Engineer: The target is a bacterial acylphosphatase: MTVERRRIIVSGRVQGVGFRWFVRDVADELGLAGWVRNLPDGRTVEVLAEGPAAQLERLMEAVRRGPPGSYVAGCTETADPGSEPLSGFEITR

The starting nanobody, numbered sequentially along its chain, is: QVQLVESGGGLVQAGDSLRVSCAGSGFTFSGYAMGWFRQAPGKEREFVASILSDGRTGYADSVRGRFTISRDNAESMMYLQMNSLKPEDTAVYYCAARAGRRRLRRNEESYLYWGQGTQVTVSS

Predicted structure:
């Protein structure tokens, strides 16, 4: 099983609507390491996720959909070569 | 470079006890759920036990009451105490780590990191 790390940028009505808690809950179910945070622009959420490609794909599907009350206008992902140790999946600043 | 390294396997007699250990490095150990899996010759790898960082545990029915999983987050160690061993417990035992904190999981696909395994052999 190959572990990959992805950086995901989500834009739209995604702050103040429970989006970070939604991402954490999905990542916890999938066993993904990483973090999620609101960016200062008020309309962007950034996610770093690490795990198997199949689980990362499932996270992307959930992120594109979002929780009730959200609207995802854009969602892009890039590979992240970073190797900093992670502490499970956290909501960060 | 996450590493999980199992140790403590060996050859024992039916009815004996054995403790296997797993040392973790390259990640924040306390942020991960941990698990033991085993694979007997000619069989698929199967779930044995899991433990959350807060100490909640789960066991396969075949080992419940005989095996005890534990962890020492300060030393980045996980353990499996195996009592009343049976020949059917003969397997390679694998340490595994899962990033989720809220639920115990039995499926191997949810575990990110794996050790190379330690052999436990129980003779009759």
């Amino acid at each position: 099983m190959t572990v990959e790390r992805r950086r995901i940028i989500v834009s739209g009505r995604v702050q103040g609507v429970g989006f970070r808690w939604f991402v954490r809950d999905v990542a916890d179910e999938l066993g993904l390491a990483g973090w999620v945070r609101n960016l200062p622009d008020g309309r962007t959420v950034e996610v770093l996720a690490e795990g198997p490609a199949a689980q990362l794909e499932r996270l992307m599907e959930a992120v594109r959909r979002g929780p009730p009350g959200s609207y995802v206008a854009g969602c892009t992902e890039t590979a992240d070569p970073g190797s900093e140790p992670l502490s499970g999946f956290e909501i960060t600043r | 470079q996450v590493q999980l390294v199992e140790s403590g396997g060996g050859l024992v007699q039916a009815g004996d006890s054995l403790r296997v250990s797993c040392a973790g490095s390259g990640f924040t150990f306390s942020g991960y759920a941990m698990g033991w899996f085993r694979q007997a010759p000619g069989k698929e790898r199967e779930f044995v036990a899991s433990i959350l960082s807060d100490g909640r545990t789960g066991y396969a029915d075949s080992v419940r009451g005989r095996f005890t999983i534990s962890r020492d987050n300060a030393e980045s160690m996980m353990y499996l105490q195996m009592n009343s061993l049976k020949p059917e417990d003969t397997a390679v035992y694998y340490c595994a780590a899962r990033a989720g904190r809220r639920r115990l999981r039995r499926n191997e696909e949810s575990y990110l990191y794996w050790g190379q395994g330690t052999q436990v052999t129980v003779s009759s």

Every structure and effect described here comes from computation rather than measurement.

Which binds more tightly, the starting nanobody or its Gly26Ser mutant?

Analyst: Neither; they are predicted to be about equivalent. In CDR1, glycine and serine alike only graze target Pro85. Binder Arg102 gains a salt bridge to target Asp25, without evident benefit. The starting design remains the template, meaning the best design so far.

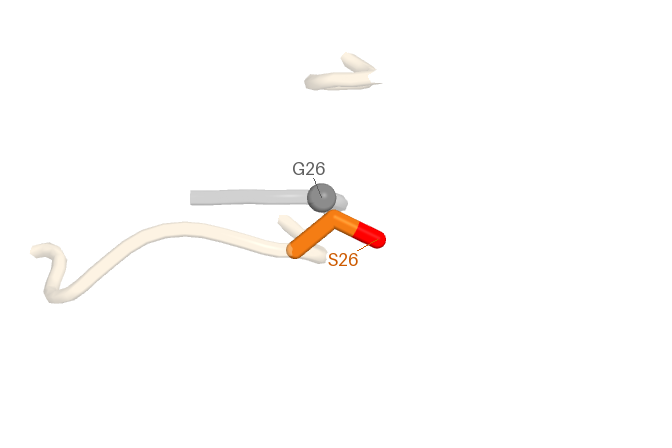
Gly26Ser, with the old side chain gray and the new one orange; target residues, blue in close-ups, are too distant to appear. The close-ups each come from a single predicted structure, whose polar contacts are dashed; a bond that most other predictions lack is treated as absent in the text.

Engineer: Before I order Tyr113Val, does it hurt binding?

Analyst: Yes, predicted binding suffers. This CDR3 tyrosine rests against target Val3 and hydrogen-bonds to Glu50. Valine is shorter and has no hydroxyl, so it probably cannot do both jobs, though the mutant cannot be placed reliably on the target.

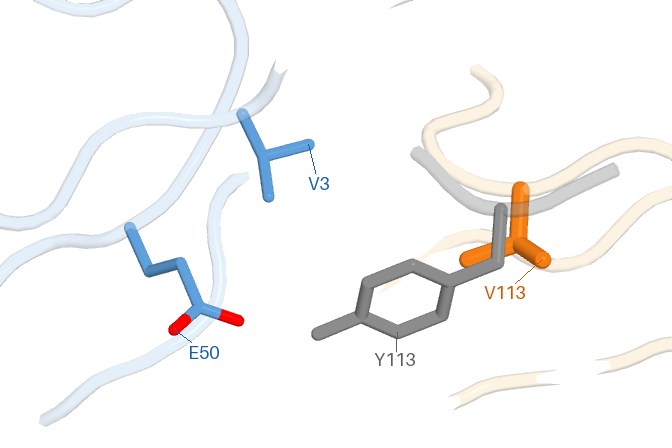
Tyr113Val beside target Val3 and Glu50.

Engineer: Is Tyr32Phe a downgrade from the template?

Analyst: No, it is a predicted upgrade and becomes the template. The CDR1 ring still lies against target Ala33, Ser87 and Gly88. Its hydrogen bond to the Leu86 backbone goes, as does one from binder Arg98 to target Glu29. Perhaps the hydroxyl's bond does not repay the cost of taking it out of water.

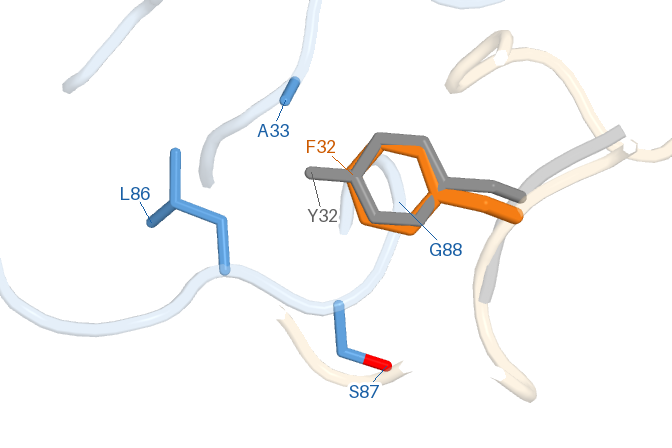
Tyr32Phe among target Ala33, Leu86, Ser87 and Gly88.

Engineer: Compare Phe32Met with the template: which binds more tightly?

Analyst: The template, by a wide predicted margin. With methionine, no dependable binding arrangement emerges. A flexible chain is probably a poor substitute for a flat ring against target Ala33, Ser87 and Gly88.

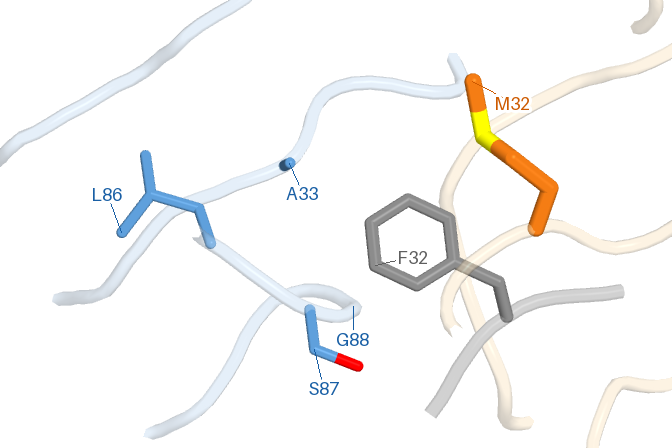
Phe32Met among target Ala33, Leu86, Ser87 and Gly88.

Engineer: Does Gly100Ala hurt binding?

Analyst: Yes, modelled binding suffers badly. This CDR3 glycine brushes target Asp28 and Gly31, while alanine brushes only Asp28. Binder Leu112 gains contact with target Glu50, but the binder's own Gly31 loses its backbone hydrogen bond to target Gly88. The added methyl may shift how the loops sit.

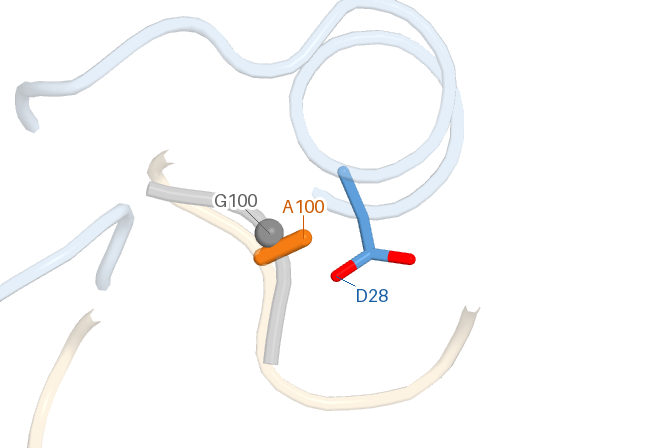
Gly100Ala beside target Asp28.

Engineer: Should I consider Ala99Met a downgrade?

Analyst: Yes, a large one in the predictions. The small CDR3 alanine nestles against target Leu32, Ala33 and Gly88. The mutant's placement is uncertain, plausibly because there is no room for methionine.

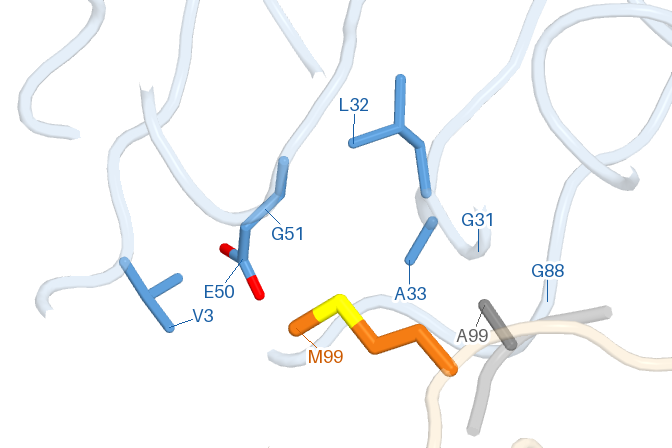
Ala99Met with nearby target residues, including Leu32, Ala33 and Gly88.

Engineer: Which holds the target more tightly, Phe32Val or the template?

Analyst: The template is expected to, by far, and the mutant finds no convincing fit. Short, branched valine probably cannot cover target Ala33, Ser87 and Gly88. Together with methionine, it suggests that being hydrophobic is not enough here.

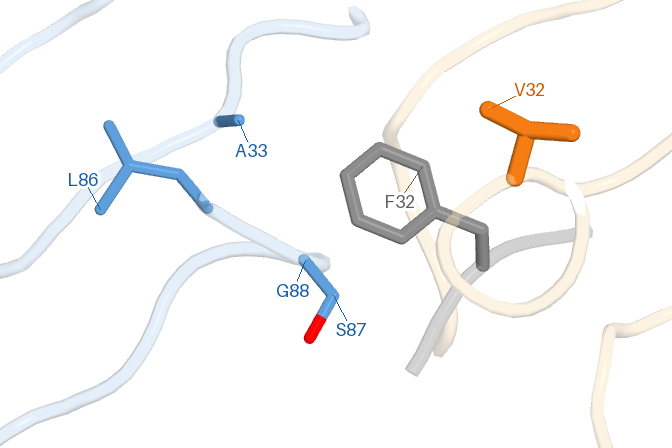
Phe32Val among target Ala33, Leu86, Ser87 and Gly88.

Engineer: Does combining Phe27Leu with Leu104Tyr hurt binding?

Analyst: No, it helps predicted binding, and both enter the template. CDR1 position 27 still skims target Pro85 and Leu86, and CDR3 position 104 has no lasting contact either way. Binder Phe32 gains packing against target Leu86, while binder Arg101 loses a backbone hydrogen bond to target Asp28. Neither replacement can be credited alone.

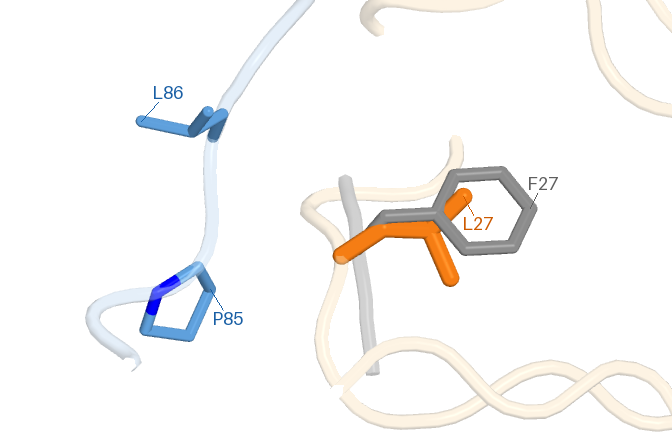
Phe27Leu beside target Pro85 and Leu86.

Engineer: Is Tyr111Met with Tyr113Asp a step down?

Analyst: Yes, a steep computed drop, with no trustworthy placement. In the template's CDR3, Tyr111 just reaches target Met1, while Tyr113 lies against Glu50 and hydrogen-bonds to it. Aspartate could repel that glutamate, but the two replacements' effects cannot be separated.

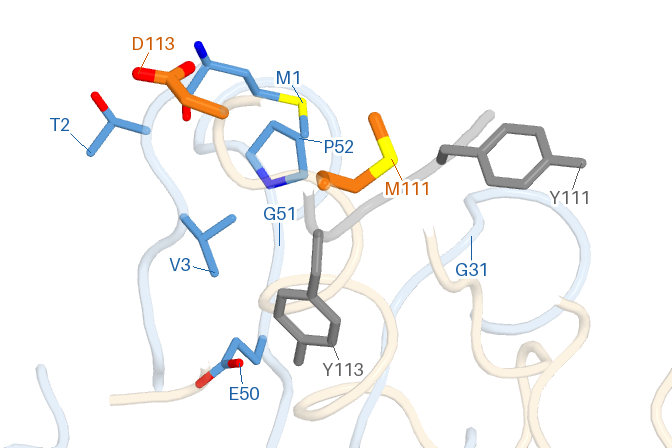
Tyr111Met and Tyr113Asp laid onto the template's pose, near target residues including Met1, Val3 and Glu50.

Engineer: Compare the Gly26Leu and Gly31Arg double mutant with the template: which binds better?

Analyst: The template is predicted to bind far better. Binder Gly26 lightly touches target Pro85 and Leu86, and binder Gly31, also in CDR1, bonds backbone to backbone with target Gly88. Either bulky replacement might disturb this loop, but the mutant's geometry is too uncertain to say.

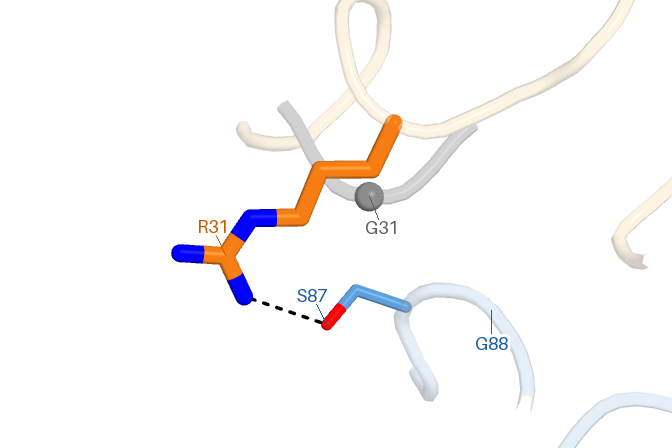
Gly31Arg beside target Ser87 and Gly88.

Engineer: Before Thr28Glu goes on the order sheet, does it weaken binding?

Analyst: Yes, binding is predicted to weaken. This CDR1 position keeps its backbone hydrogen bond to target Leu86 and its contact with Ser87, and glutamate adds packing against Pro85 and Leu86. These contacts do not explain the decline.

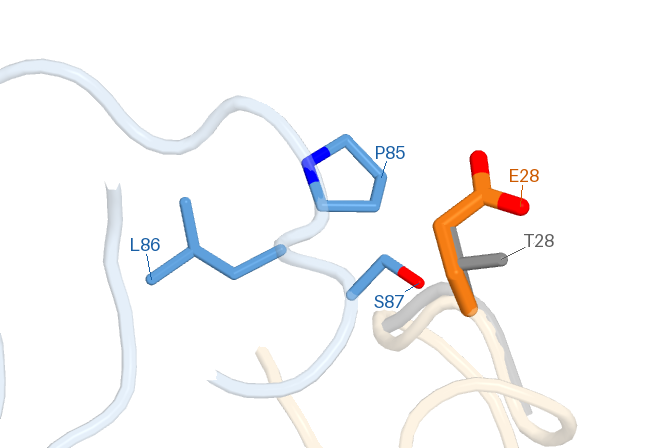
Thr28Glu beside target Pro85, Leu86 and Ser87.

Engineer: Does Gly31Asn count as a downgrade?

Analyst: Yes, a large predicted one, and where the mutant sits is unclear. Glycine may allow a close approach or backbone shape that suits the hydrogen bond to target Gly88 and that a side chain hinders.

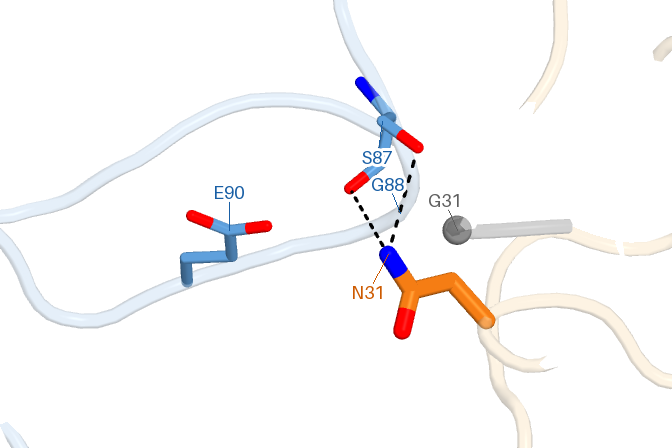
Gly31Asn near target Ser87, Gly88 and Glu90.

Engineer: Which binds more tightly, Ser53Arg or the template?

Analyst: Ser53Arg does in the predictions, so it is carried forward. Neither residue at this CDR2 position touches the target consistently. Binder Arg102 gains packing against target Glu29, so the benefit may be indirect.

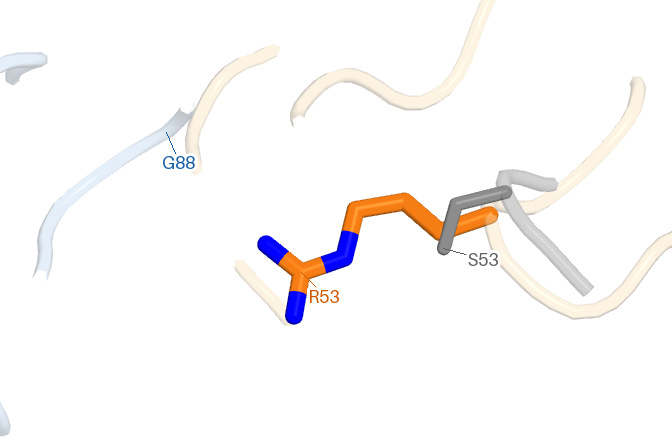
Ser53Arg with target Gly88.

Engineer: Would Arg103Leu hurt binding?

Analyst: No, it is computed to be essentially neutral, and the template keeps arginine. In this background, neither residue at this CDR3 position engages the target steadily, which fits the result.

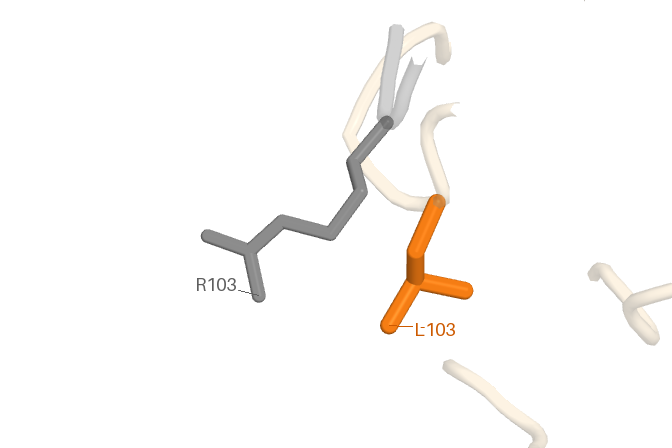
Arg103Leu, with no target residue near enough to draw.

Engineer: Should Leu52Thr be considered a downgrade?

Analyst: No, it is a predicted upgrade and joins the template. This CDR2 position makes no stable contact before or after. However, binder Arg102 trades its packing against target Glu29 for a salt bridge to Asp25. Binder Arg103 now hydrogen-bonds to the Glu29 backbone and rests against target Gly31. Threonine may let CDR3 settle differently along this acidic helix.

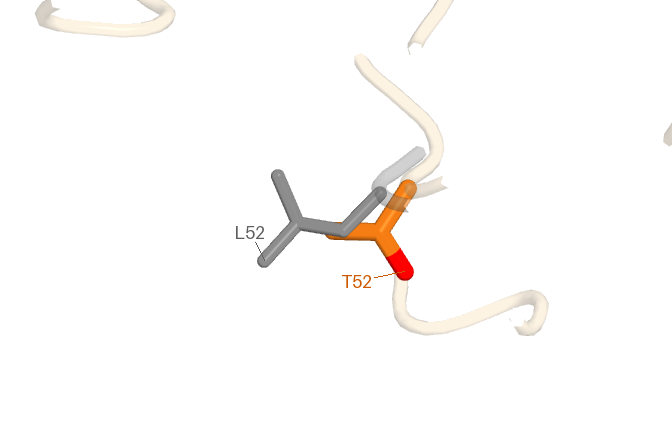
Leu52Thr, with no target residue close enough to show.

Engineer: Between Gly31Thr and the template, which binds more tightly?

Analyst: The template, by a large computed margin. Threonine touches target Ser87 and Glu90 and bonds to the Gly88 backbone, but glycine's backbone-to-backbone bond is gone. So are the contacts just gained by binder Arg102 and Arg103. As with asparagine, a side chain here seems to disturb the fit.

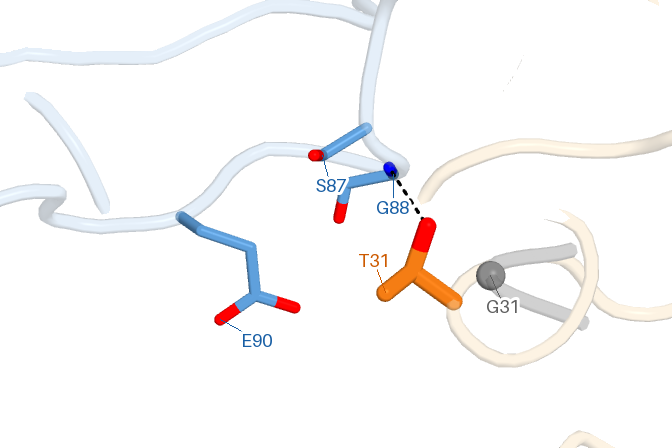
Gly31Thr near target Ser87, Gly88 and Glu90.

Engineer: Does Leu27His cost any binding?

Analyst: Yes, predicted binding falls sharply. Histidine gives up leucine's light touch on target Pro85 and Leu86. Binder Thr28 now leans on both but loses its backbone hydrogen bond to Leu86. Binder Gln1 gains a backbone bond to target Ser83, while the arginine bonds to target Asp25 and Glu29 disappear. The more polar ring may reshape CDR1.

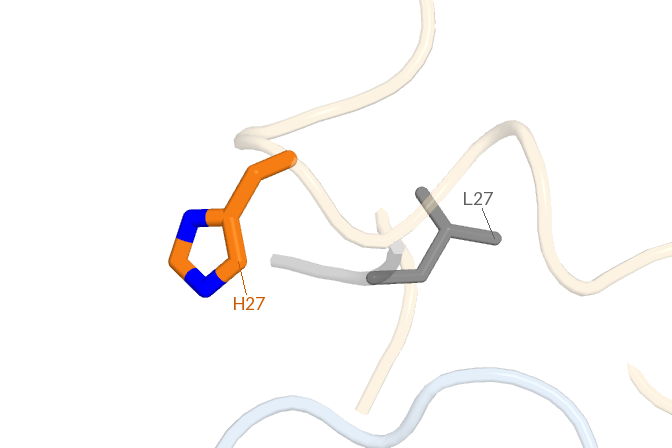
Leu27His, with the old binder laid onto the new pose and no target residue near enough to draw.

Engineer: Is Tyr113Trp a downgrade?

Analyst: Yes, a large one as modelled. Tryptophan keeps the contacts with target Val3 and Glu50 and adds Leu32 and Ala33, while binder Val2 and Arg98 gain hydrogen bonds. But the binder loses its backbone bond to target Gly88, its ring contact with Leu86 and its salt bridge to Asp25. The larger ring may push the nanobody out of position.

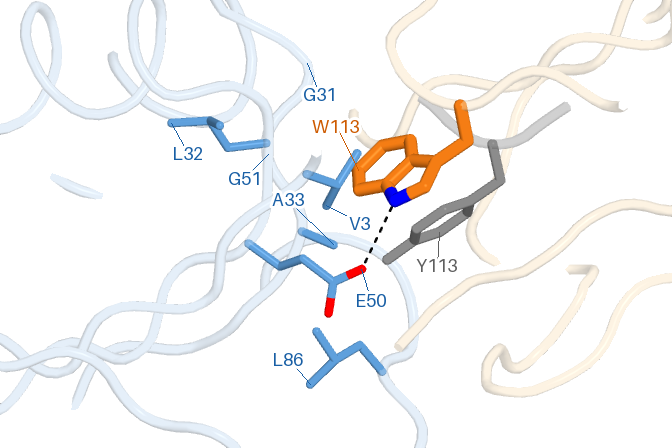
Tyr113Trp among target residues including Val3, Leu32, Ala33 and Glu50.

Engineer: Compare Gly26Gln with the template: which binds more tightly?

Analyst: The template is predicted to, by far. Glutamine adds only a faint touch on target Ser83 to those on Pro85 and Leu86, while binder Arg102 and Arg103 lose contacts with target Asp25, Glu29 and Gly31. Serine is tolerated in the starting design, so size may matter, although the backgrounds differ.

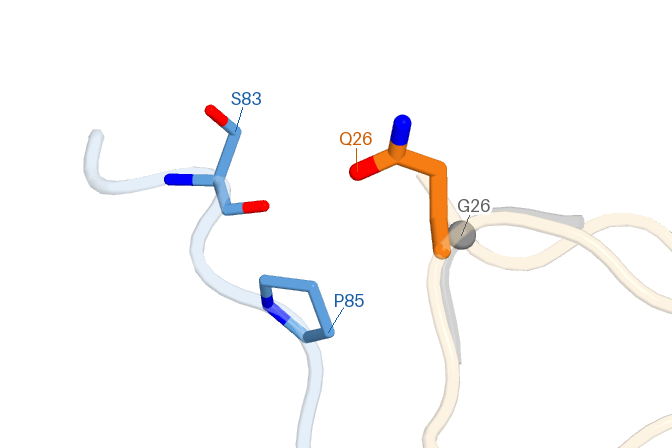
Gly26Gln near target Ser83 and Pro85.

Engineer: Which design is best overall?

Analyst: The one carrying Phe27Leu, Tyr32Phe, Leu52Thr, Ser53Arg and Leu104Tyr. It is predicted to bind far better than the start, with a confidently modelled interface.

Its sequence is: QVQLVESGGGLVQAGDSLRVSCAGSGLTFSGFAMGWFRQAPGKEREFVASITRDGRTGYADSVRGRFTISRDNAESMMYLQMNSLKPEDTAVYYCAARAGRRRYRRNEESYLYWGQGTQVTVSS

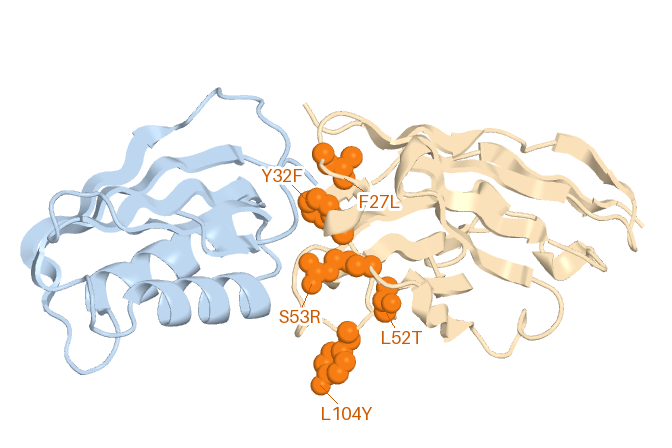
The final complex, with the target pale blue, the binder pale orange and side chains that differ from the start as orange spheres.

Engineer: What does this target want from a binder?

Analyst: The predictions favor a CDR1 whose backbone pairs with the target's, binder Thr28 with target Leu86 and binder Gly31 with target Gly88. Beside them, position 32 does best with phenylalanine's plain aromatic ring, covering target Ala33 and Leu86 through Gly88.

In CDR3, they favor small residues at Ala99 and Gly100, followed by arginines along the acidic helix. Arg101 pairs with target Asp28 and Arg102 with Asp25, while Arg103 reaches the Glu29 backbone, though it is dispensable in an earlier template. Binder Leu112 supplies hydrophobic contact with target Val3, Ala33 and Gly51, and binder Tyr113 offers a ring and hydroxyl suited to target Val3 and Glu50. In CDR2, Thr52 and Arg53 appear to help indirectly.

The predictions argue against side chains at binder position 31, extra bulk at 99 or 100, methionine or valine at 32, and valine or tryptophan at 113. They also disfavor glutamine at 26, histidine at 27 and glutamate at 28. Mutants that add contacts while losing either CDR1 backbone bond have much weaker predicted binding.